# A minibinder against a cysteine hydrolase family protein

A threonine sits where a strand of the target gives way to a helix, offering hydrogen bonds beside a largely nonpolar surface. The target is a cysteine hydrolase family protein from Enterobacteriaceae, and its partner here is a 65-residue minibinder.

Target sequence: MLNQLSNISKNSALLVMDFQKIILNNFLPQESAGNVIRNTASLIAAARTAGVPVIYVSVGFRKGYPEVSKNNTIFSSIKENGIFMADNESTAIHPDVAPAENEVVIVKRRVGAFSFTELEMVLRAQGIEELILTGVTTSGVVLSTVG

Starting binder: EFRIRKLDDGSYRVEYEDDDFEVTAIVDDDQVIAIVRRKRSSRASLAEVLFFALTIPLFFFVSEQ

Folding the sequences together gives this model.
Amino acid sequence: MLNQLSNISKNSALLVMDFQKIILNNFLPQESAGNVIRNTASLIAAARTAGVPVIYVSVGFRKGYPEVSKNNTIFSSIKENGIFMADNESTAIHPDVAPAENEVVIVKRRVGAFSFTELEMVLRAQGIEELILTGVTTSGVVLSTVG
Amino acid sequence: EFRIRKLDDGSYRVEYEDDDFEVTAIVDDDQVIAIVRRKRSSRASLAEVLFFALTIPLFFFVSEQ
């Protein structure tokens, strides 16, 4: 895996998706979570050393969930259960893979193409043509991204 | 343009290519890791490529379970 990434072009970015405490602590087996965190921390370090921008994506909502449509079943369930509030410590990105001060964090508050407008702006501004991404959990990343 | 191969550790390698995108992914239940590249001639946004890239490997991974 790391050897395959050694050929990263200068127009690449590493996208780290949904590495939040609530997900890593509650939606993965504990032995898997440790390995996933360590491997991802190593990948982030390699990207930083190679001058590859690291961009984070996470799920978070404002108090009162003003971003949530009643027509979005996934996000409506999040509102009903009171999870992924941006101010809650459990919503924070896990400290072992935390963003550096100058690294972009994009928050998913809506589903679908509209959710990707901010990401696209950053990618175009930096001239990125290749994404190396990792995300947890596999189904959770897809559901929250695709909707 | 699809290829899927089960790896020795139980994860799947998924490869996809069309006129707009190249995707290589390693997928299991816990984590998706992918490399997504937009071809120079493509007008598609890279964010749209990301959406597409996430649905294809996961769809095949789930259907193999």
């Amino acid at each position: 895996m790391l050897n395959q990434l050694s050929n990263i072009s200068k127009n690449s970015a590493l996208l780290v998706m949904d590495f939040q405490k609530i997900i890593l602590n509650n939606f993965l087996p504990q032995e898997s979570a440790g390995n996933v965190i360590r491997n991802t921390a190593s990948l982030i370090a390699a990207a930083r050393t190679a001058g590859v921008p690291v961009i984070y994506v996470s799920v978070g909502f404002r108090k009162g969930y003003p971003e949530v449509s009643k027509n979005n079943t996934i996000f409506s369930s999040i509102k009903e259960n009171g999870i992924f509030m941006a101010d809650n410590e459990s919503t924070a990105i896990h400290p072992d893979v935390a963003p550096a001060e100058n690294e972009v964090v994009i928050v998913k508050r809506r589903v679908g193409a509209f959710s990707f407008t901010e990401l696209e702006m950053v990618l175009r501004a930096q001239g990125i043509e290749e994404l190396i991404l990792t995300g947890v959990t596999t189904s959770g990343v897809v559901l929250s991204t695709v909707g | 343009e699809f290829r899927i191969r089960k790896l020795d550790d139980g994860s799947y390698r998924v490869e996809y290519e069309d006129d707009d995108f190249e995707v290589t992914a390693i997928v299991d239940d816990d984590q998706v890791i992918a490399i997504v590249r937009r071809k120079r001639s493509s007008r598609a946004s890279l964010a749209e490529v990301l959406f597409f890239a996430l649905t294809i490997p996961l769809f095949f991974f789930v259907s193999e379970q």

All structures and binding effects described here are computed, and none is measured.

The threonine is target T138, which hydrogen-bonds to the binder's backbone around the turn at positions 28 to 31. The binder's fourth strand pairs with target E129 to G135, while its helix lays L46, A47, L50, F51, L54 and L58 against the neighboring surface. Each round mutates the running best, initially the starting binder. Mutations always belong to the binder, and residues numbered above 100 always belong to the target.

## The turn and the helix

Round 1 combines D30H and L58F, a change predicted to be affinity-neutral. Histidine gives up the aspartate's hydrogen bond to target S32 but lies against target L28, P29 and S32. Phenylalanine reaches beyond V142 to T138 and S139, while binder residues 29 and 32 lose backbone bonds to T138. Gains and losses may cancel, and the starting binder stays.

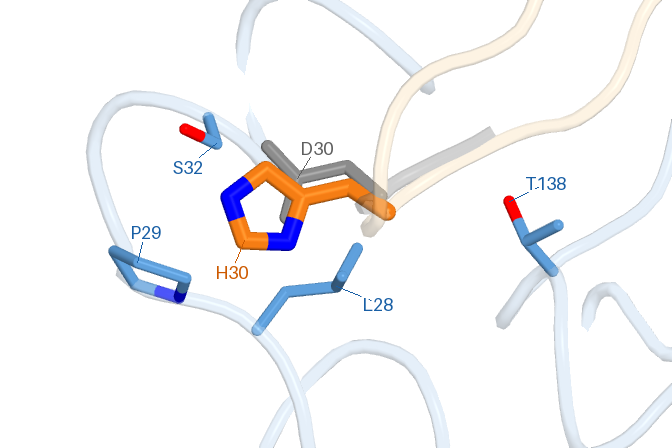
D30H near target L28, P29, S32 and T138, with the old side chain gray, the new one orange and target residues blue. Dashes in these pictures mark polar contacts in a single prediction; the discussion ignores those that don't recur across predictions.

After R13A and L58F in round 2, the modelled interface is about as stable as before, so neither is kept. Binder R13, in the second strand, only grazed target Q4, and alanine makes no lasting contact. The binder shifts, its turn bonding to T137 in place of T138, and this time F58 finds no regular partner. Its extra reach evidently depends on the pose.

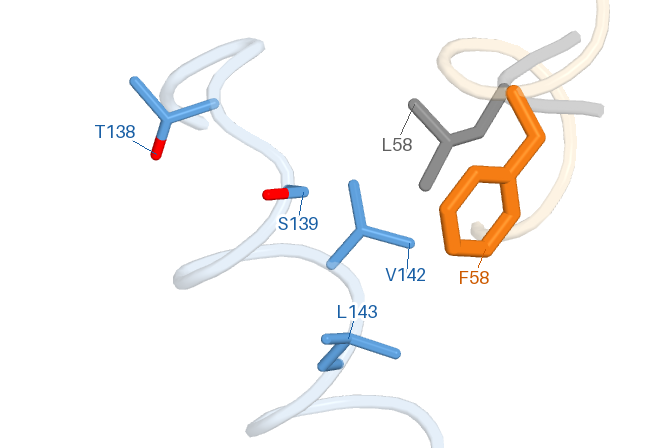
L58F with target T138, S139, V142 and L143.

In round 3, grafting R40P and A44K onto the running best improves its predicted grip, and both are carried forward. Both lie in the loop before the helix, and neither engages the target before or after. Elsewhere, binder L50 gains L131 and L54 gains L133, though R38 loses its backbone bond to E129. Proline may stiffen the loop and help seat the helix, but the mutations' shares cannot be separated.

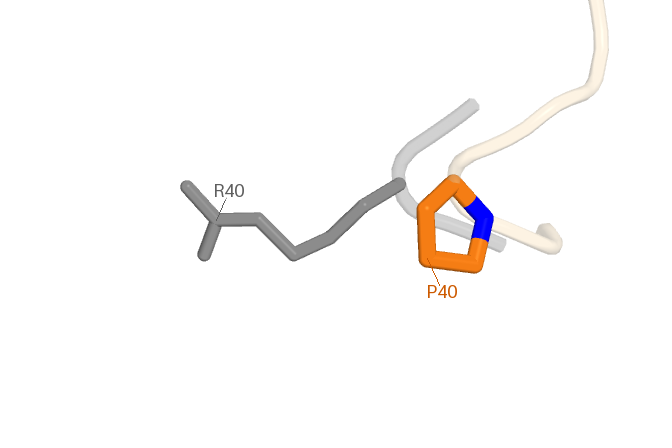
R40P, with no target residue close enough to draw.

With D30E and L50T in round 4, the complex is expected to form about as readily, and the running best stands. Glutamate preserves the hydrogen bond to target S32 and adds a backbone bond to T138. In the helix, threonine exchanges target L15 for F114 and L133 while keeping L131. A smaller, uncharged residue seems tolerable in this greasy patch.

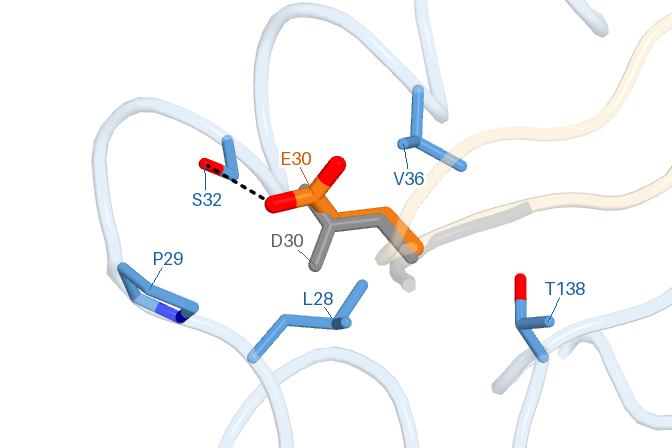
D30E with target L28, P29, S32, V36 and T138.

## The paired strand and the helix face

Round 5's variant, V36I with A47V, is predicted to be affinity-enhancing and becomes the running best. Binder position 36 keeps its backbone pairing with L131. Where alanine at 47 touched only E120, valine also meets F116 and L119. Its branched side chain plausibly fills spare nonpolar space, although V36I may contribute too.

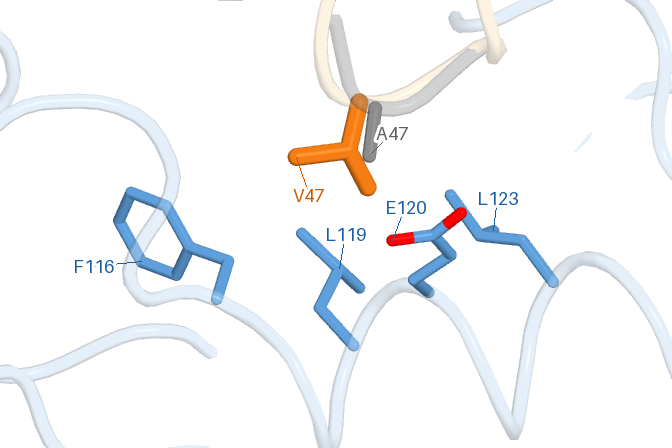
A47V against target F116, L119, E120 and L123.

In round 6, Q31S and P57I strongly favor binding in the prediction, and both are kept. Serine, at the start of the fourth strand, retains the backbone bond to T138 but loses glutamine's contacts with target V36, T40 and T134. Position 57 stays clear of the target, yet binder L54 gains V142, and L58 gains S139 and L143. Proline disrupts helical hydrogen bonding, so its removal may let the helix settle more closely.

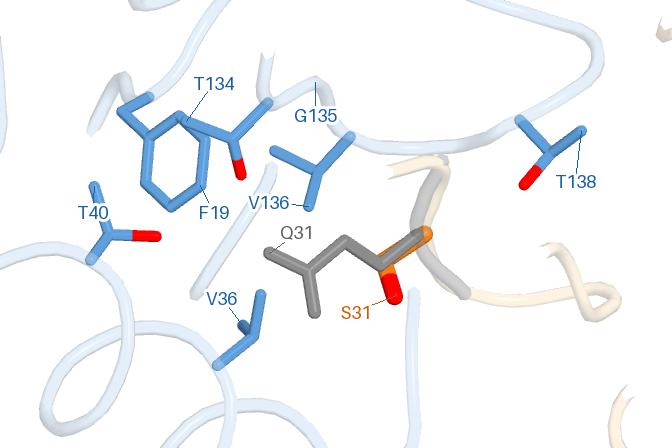
Q31S among target residues including V36, T40, T134 and T138.

Round 7 pairs A34S with L46F, a change predicted to reduce affinity, and is set aside. Serine keeps the strand's backbone pairing with L133 but loses alanine's side-chain contact there. At the start of the helix, phenylalanine adds E130 to leucine's partners, L123, I128, E129 and L131. The lost nonpolar contact or the ring's bulk could be responsible.

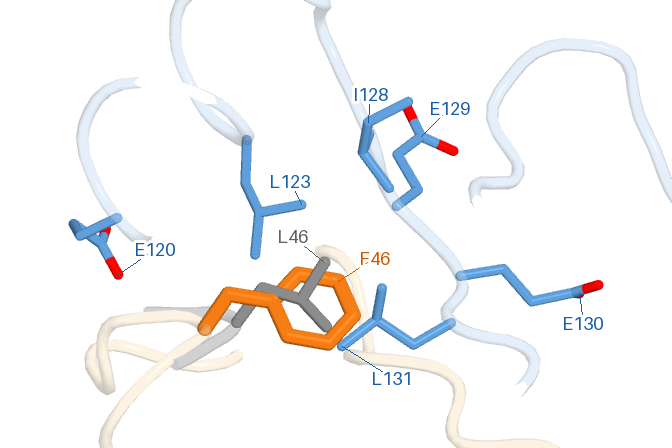
L46F with target L123, I128, E129, E130 and L131.

After D30N and V32D in round 8, the modelled interface is much less stable, and both are dropped. Asparagine still bonds to target S32 but leaves target L28. Binder V32 lay against G135 and paired with its backbone, whereas aspartate only touches T137. Binder D28 and D29 also lose their bonds to T138. A charge at this close strand junction probably disturbs the pairing.

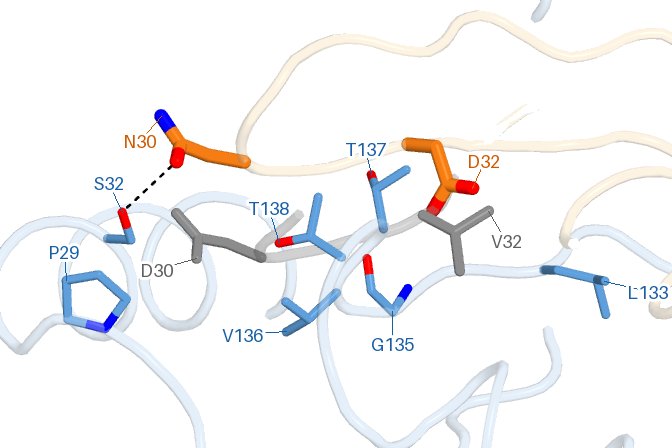
V32D and D30N near target S32, G135, T137 and T138.

In round 9, grafting on V27A and L50E greatly loosens the predicted grip, so the running best stays. Alanine in the third strand scarcely reaches T138, which valine contacted. Glutamate loses target L15 and sits against L131 and L133. Since threonine was tolerated at 50, burying a charge among leucines is a likelier problem than polarity alone, though V27A may add to it.

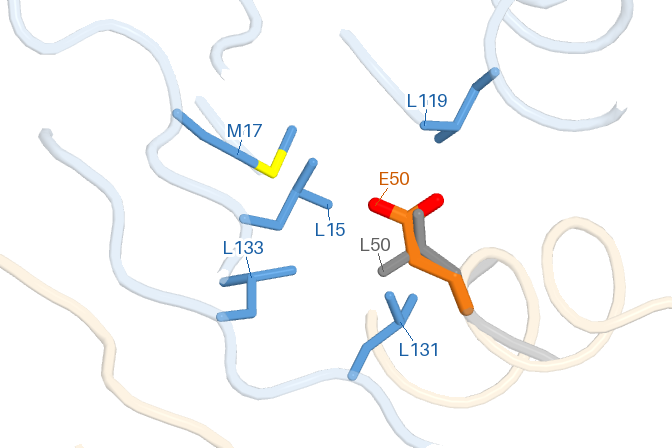
L50E among target L15, M17, L119, L131 and L133.

With A34V and L58Q in round 10, the complex is expected to form less readily, and neither is retained. Valine keeps alanine's contacts with L133. Glutamine holds V142 and bonds to the backbone of G147, but lets go of S139 and L143. That hydrogen bond may be poor payment for lost nonpolar contact, or valine may crowd position 34.

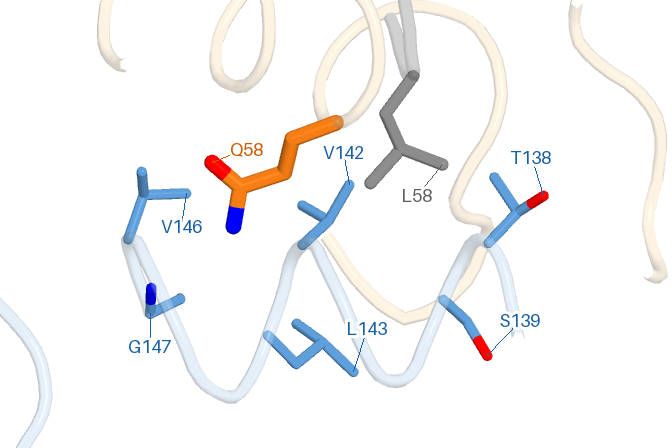
L58Q near target S139, V142, L143 and G147.

## The strands and their helical neighbors

Round 11's variant, T24V with I35N, is predicted to preserve affinity and does not replace the running best. Binder T24, in the third strand, only brushed target M1, and valine drifts clear. Isoleucine at 35 rested against target M1 and E130, while asparagine merely skims E130 to I132. These side-chain contacts appear to matter little.

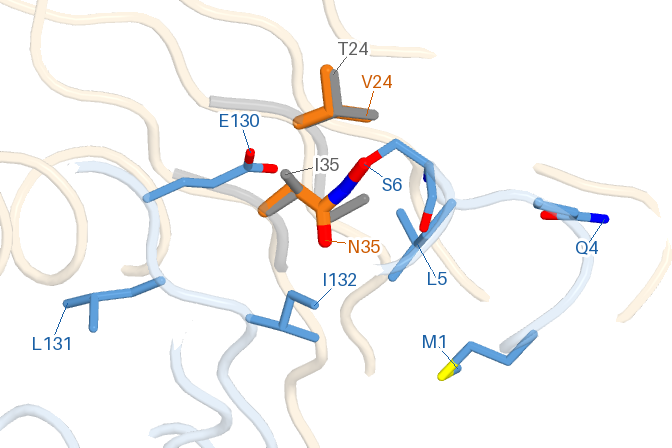
I35N and T24V near target M1, E130, L131 and I132.

In round 12, I26F and D28E, both in the third strand, disfavor computed binding and are discarded. Phenylalanine trades target M1 for Q4, and glutamate keeps the backbone bond to T138. Farther off, binder L54 loses L133. These contacts offer no clear explanation.

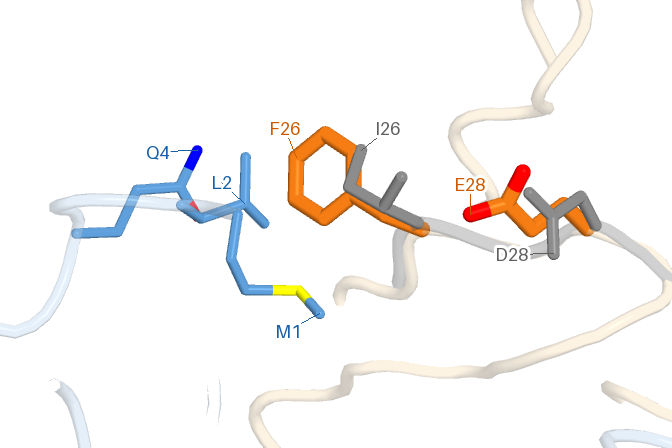
I26F and D28E with target M1, L2 and Q4.

Round 13 brings S31Q and L46M, a change predicted to be affinity-neutral, leaving the running best in place. Glutamine regains target V36 and its hydrogen bond to T134, while methionine keeps leucine's partners except I128. Restoring glutamine at no evident cost hints that P57I drove round 6, although L46M prevents a clean comparison.

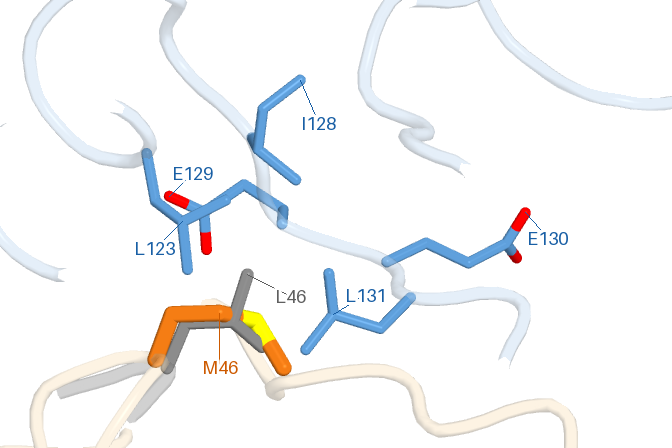
L46M with target L123, I128, E129 and L131.

After A34M and V47I in round 14, the modelled interface is less stable, and the pair is rejected. Methionine keeps the contacts with L133, and isoleucine adds L123 to valine's partners. However, binder L50 loses target L15, L54 loses L133 and L58 loses S139. Extra bulk at either site may prop the helix away.

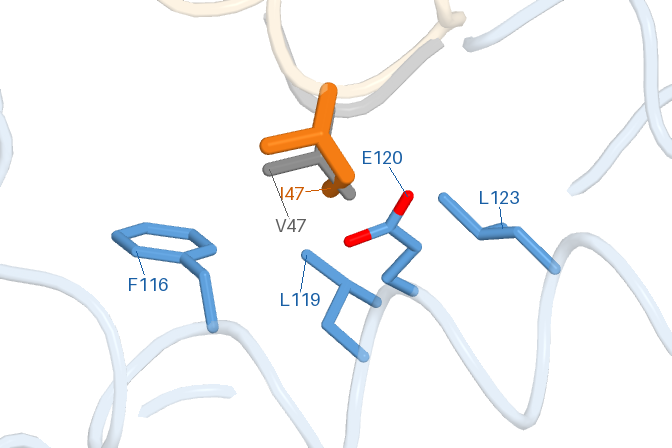
V47I against target F116, L119, E120 and L123.

In round 15, grafting on V32L and A34F sharply loosens the predicted grip, and neither is kept. Both retain their backbone pairing. Leucine now reaches L133, T138 and V141, and phenylalanine lies against L133. The helix sheds the same contacts as in round 14. Both rounds enlarge position 34, suggesting that a large side chain there competes with the helix for space.

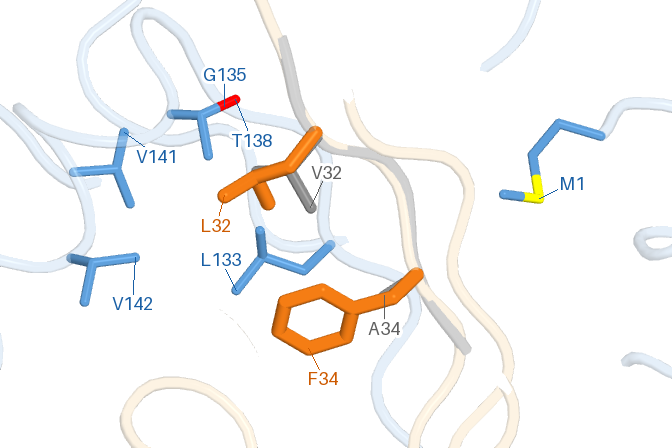
V32L and A34F near target L133, G135, T138 and V141.

With R38I and L54R in round 16, the complex is expected to form far less readily, so the running best stands. Isoleucine keeps the strand's backbone bond to E129 but forfeits arginine's salt bridge. In the helix, leucine nestled among L133, V142, T145 and V146. Arginine retains only T145 and approaches the like charge of K108. Repulsion and lost nonpolar contact probably compound the missing salt bridge.

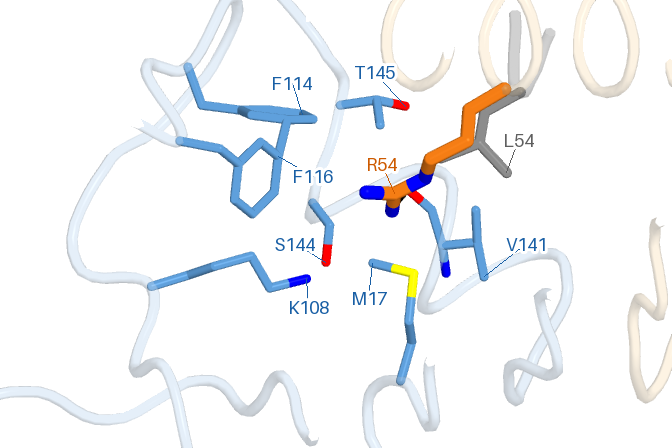
L54R near target K108, F116, V141 and T145.

## The turn and the ends of the helix

Round 17's variant, D29A with D30T, is predicted to preserve affinity and is not adopted. Alanine loses the backbone bond to T138, and threonine keeps target L28 but releases target S32. The turn apparently can spare these bonds and both negative charges.

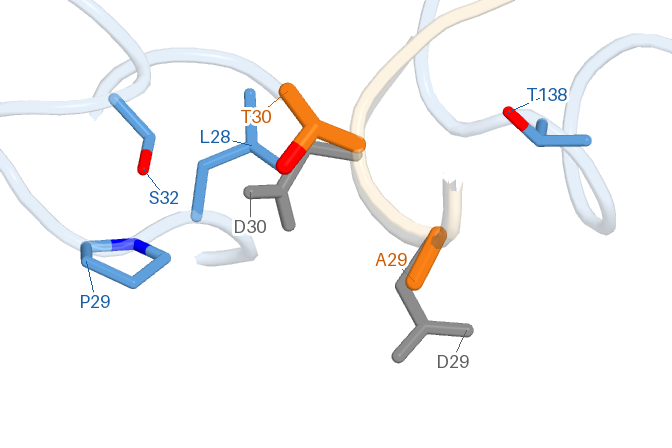
D30T and D29A near target L28, P29, S32 and T138.

In round 18, D30K and L46I have a neutral influence on predicted binding, and the running best remains. Lysine lies along target L28, P29 and S32 without aspartate's hydrogen bond. Isoleucine, like methionine earlier, loses only I128. Position 30 thus seems to accept either charge, and position 46 several nonaromatic hydrophobic shapes.

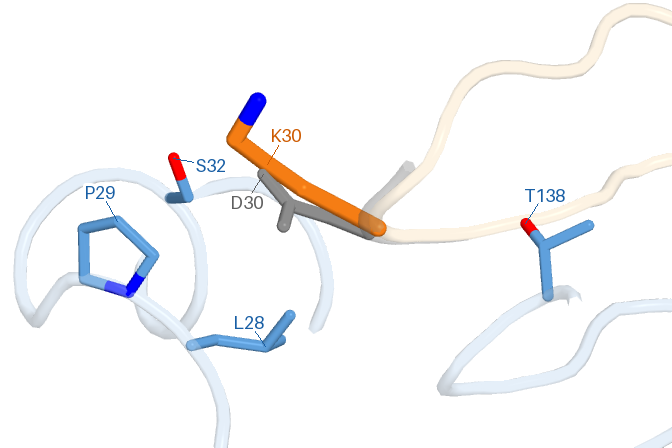
D30K beside target L28, P29, S32 and T138.

Round 19 combines D30N and F61E, a change predicted to reduce affinity, and is not kept. Asparagine retains target L28 and the bond to target S32. Position 61, late in the helix, only grazes T138 with either residue, while binder L54 loses L133. The tolerance of position 30 casts suspicion on F61E, but the contacts do not settle the cause.

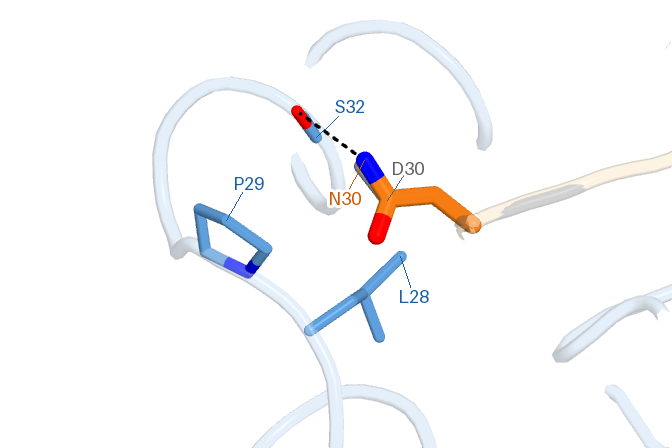
D30N with target L28, P29 and S32.

## The whole interface

The best design comes from round 6 and carries Q31S, V36I, R40P, A44K, A47V and P57I. Its predicted binding is far better than that of the starting binder, and its interface is modelled with confidence.

Final binder: EFRIRKLDDGSYRVEYEDDDFEVTAIVDDDSVIAIIRRKPSSRKSLVEVLFFALTIILFFFVSEQ

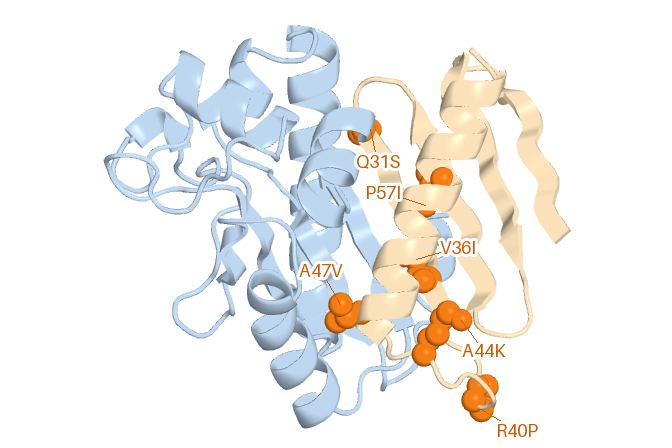
The final complex, with the target pale blue, the binder pale orange and side chains that differ from the start shown as orange spheres.

Because mutations came in pairs, lessons about single positions remain inferences. The predictions favor a binder strand whose positions 32, 34, 36 and 38 pair with target G135, L133, L131 and E129. They favor valine at 32, alanine at 34 and arginines at 37 and 38 facing target E130 and E129. The adjoining turn holds T138 through its backbone and tolerates varied side chains, especially at 30.

On the binder's helix, the predictions favor a medium hydrophobic residue at 46, valine at 47 against target F116 and L119, and leucines at 50, 54 and 58 along the surface from L131 to V146. Away from the contacts, they favor proline and lysine at loop positions 40 and 44, and a helix free of proline at 57. The changes to avoid are charges at 32, 50 and 54, extra bulk at 32, and any replacement of the small, nonpolar alanine at 34.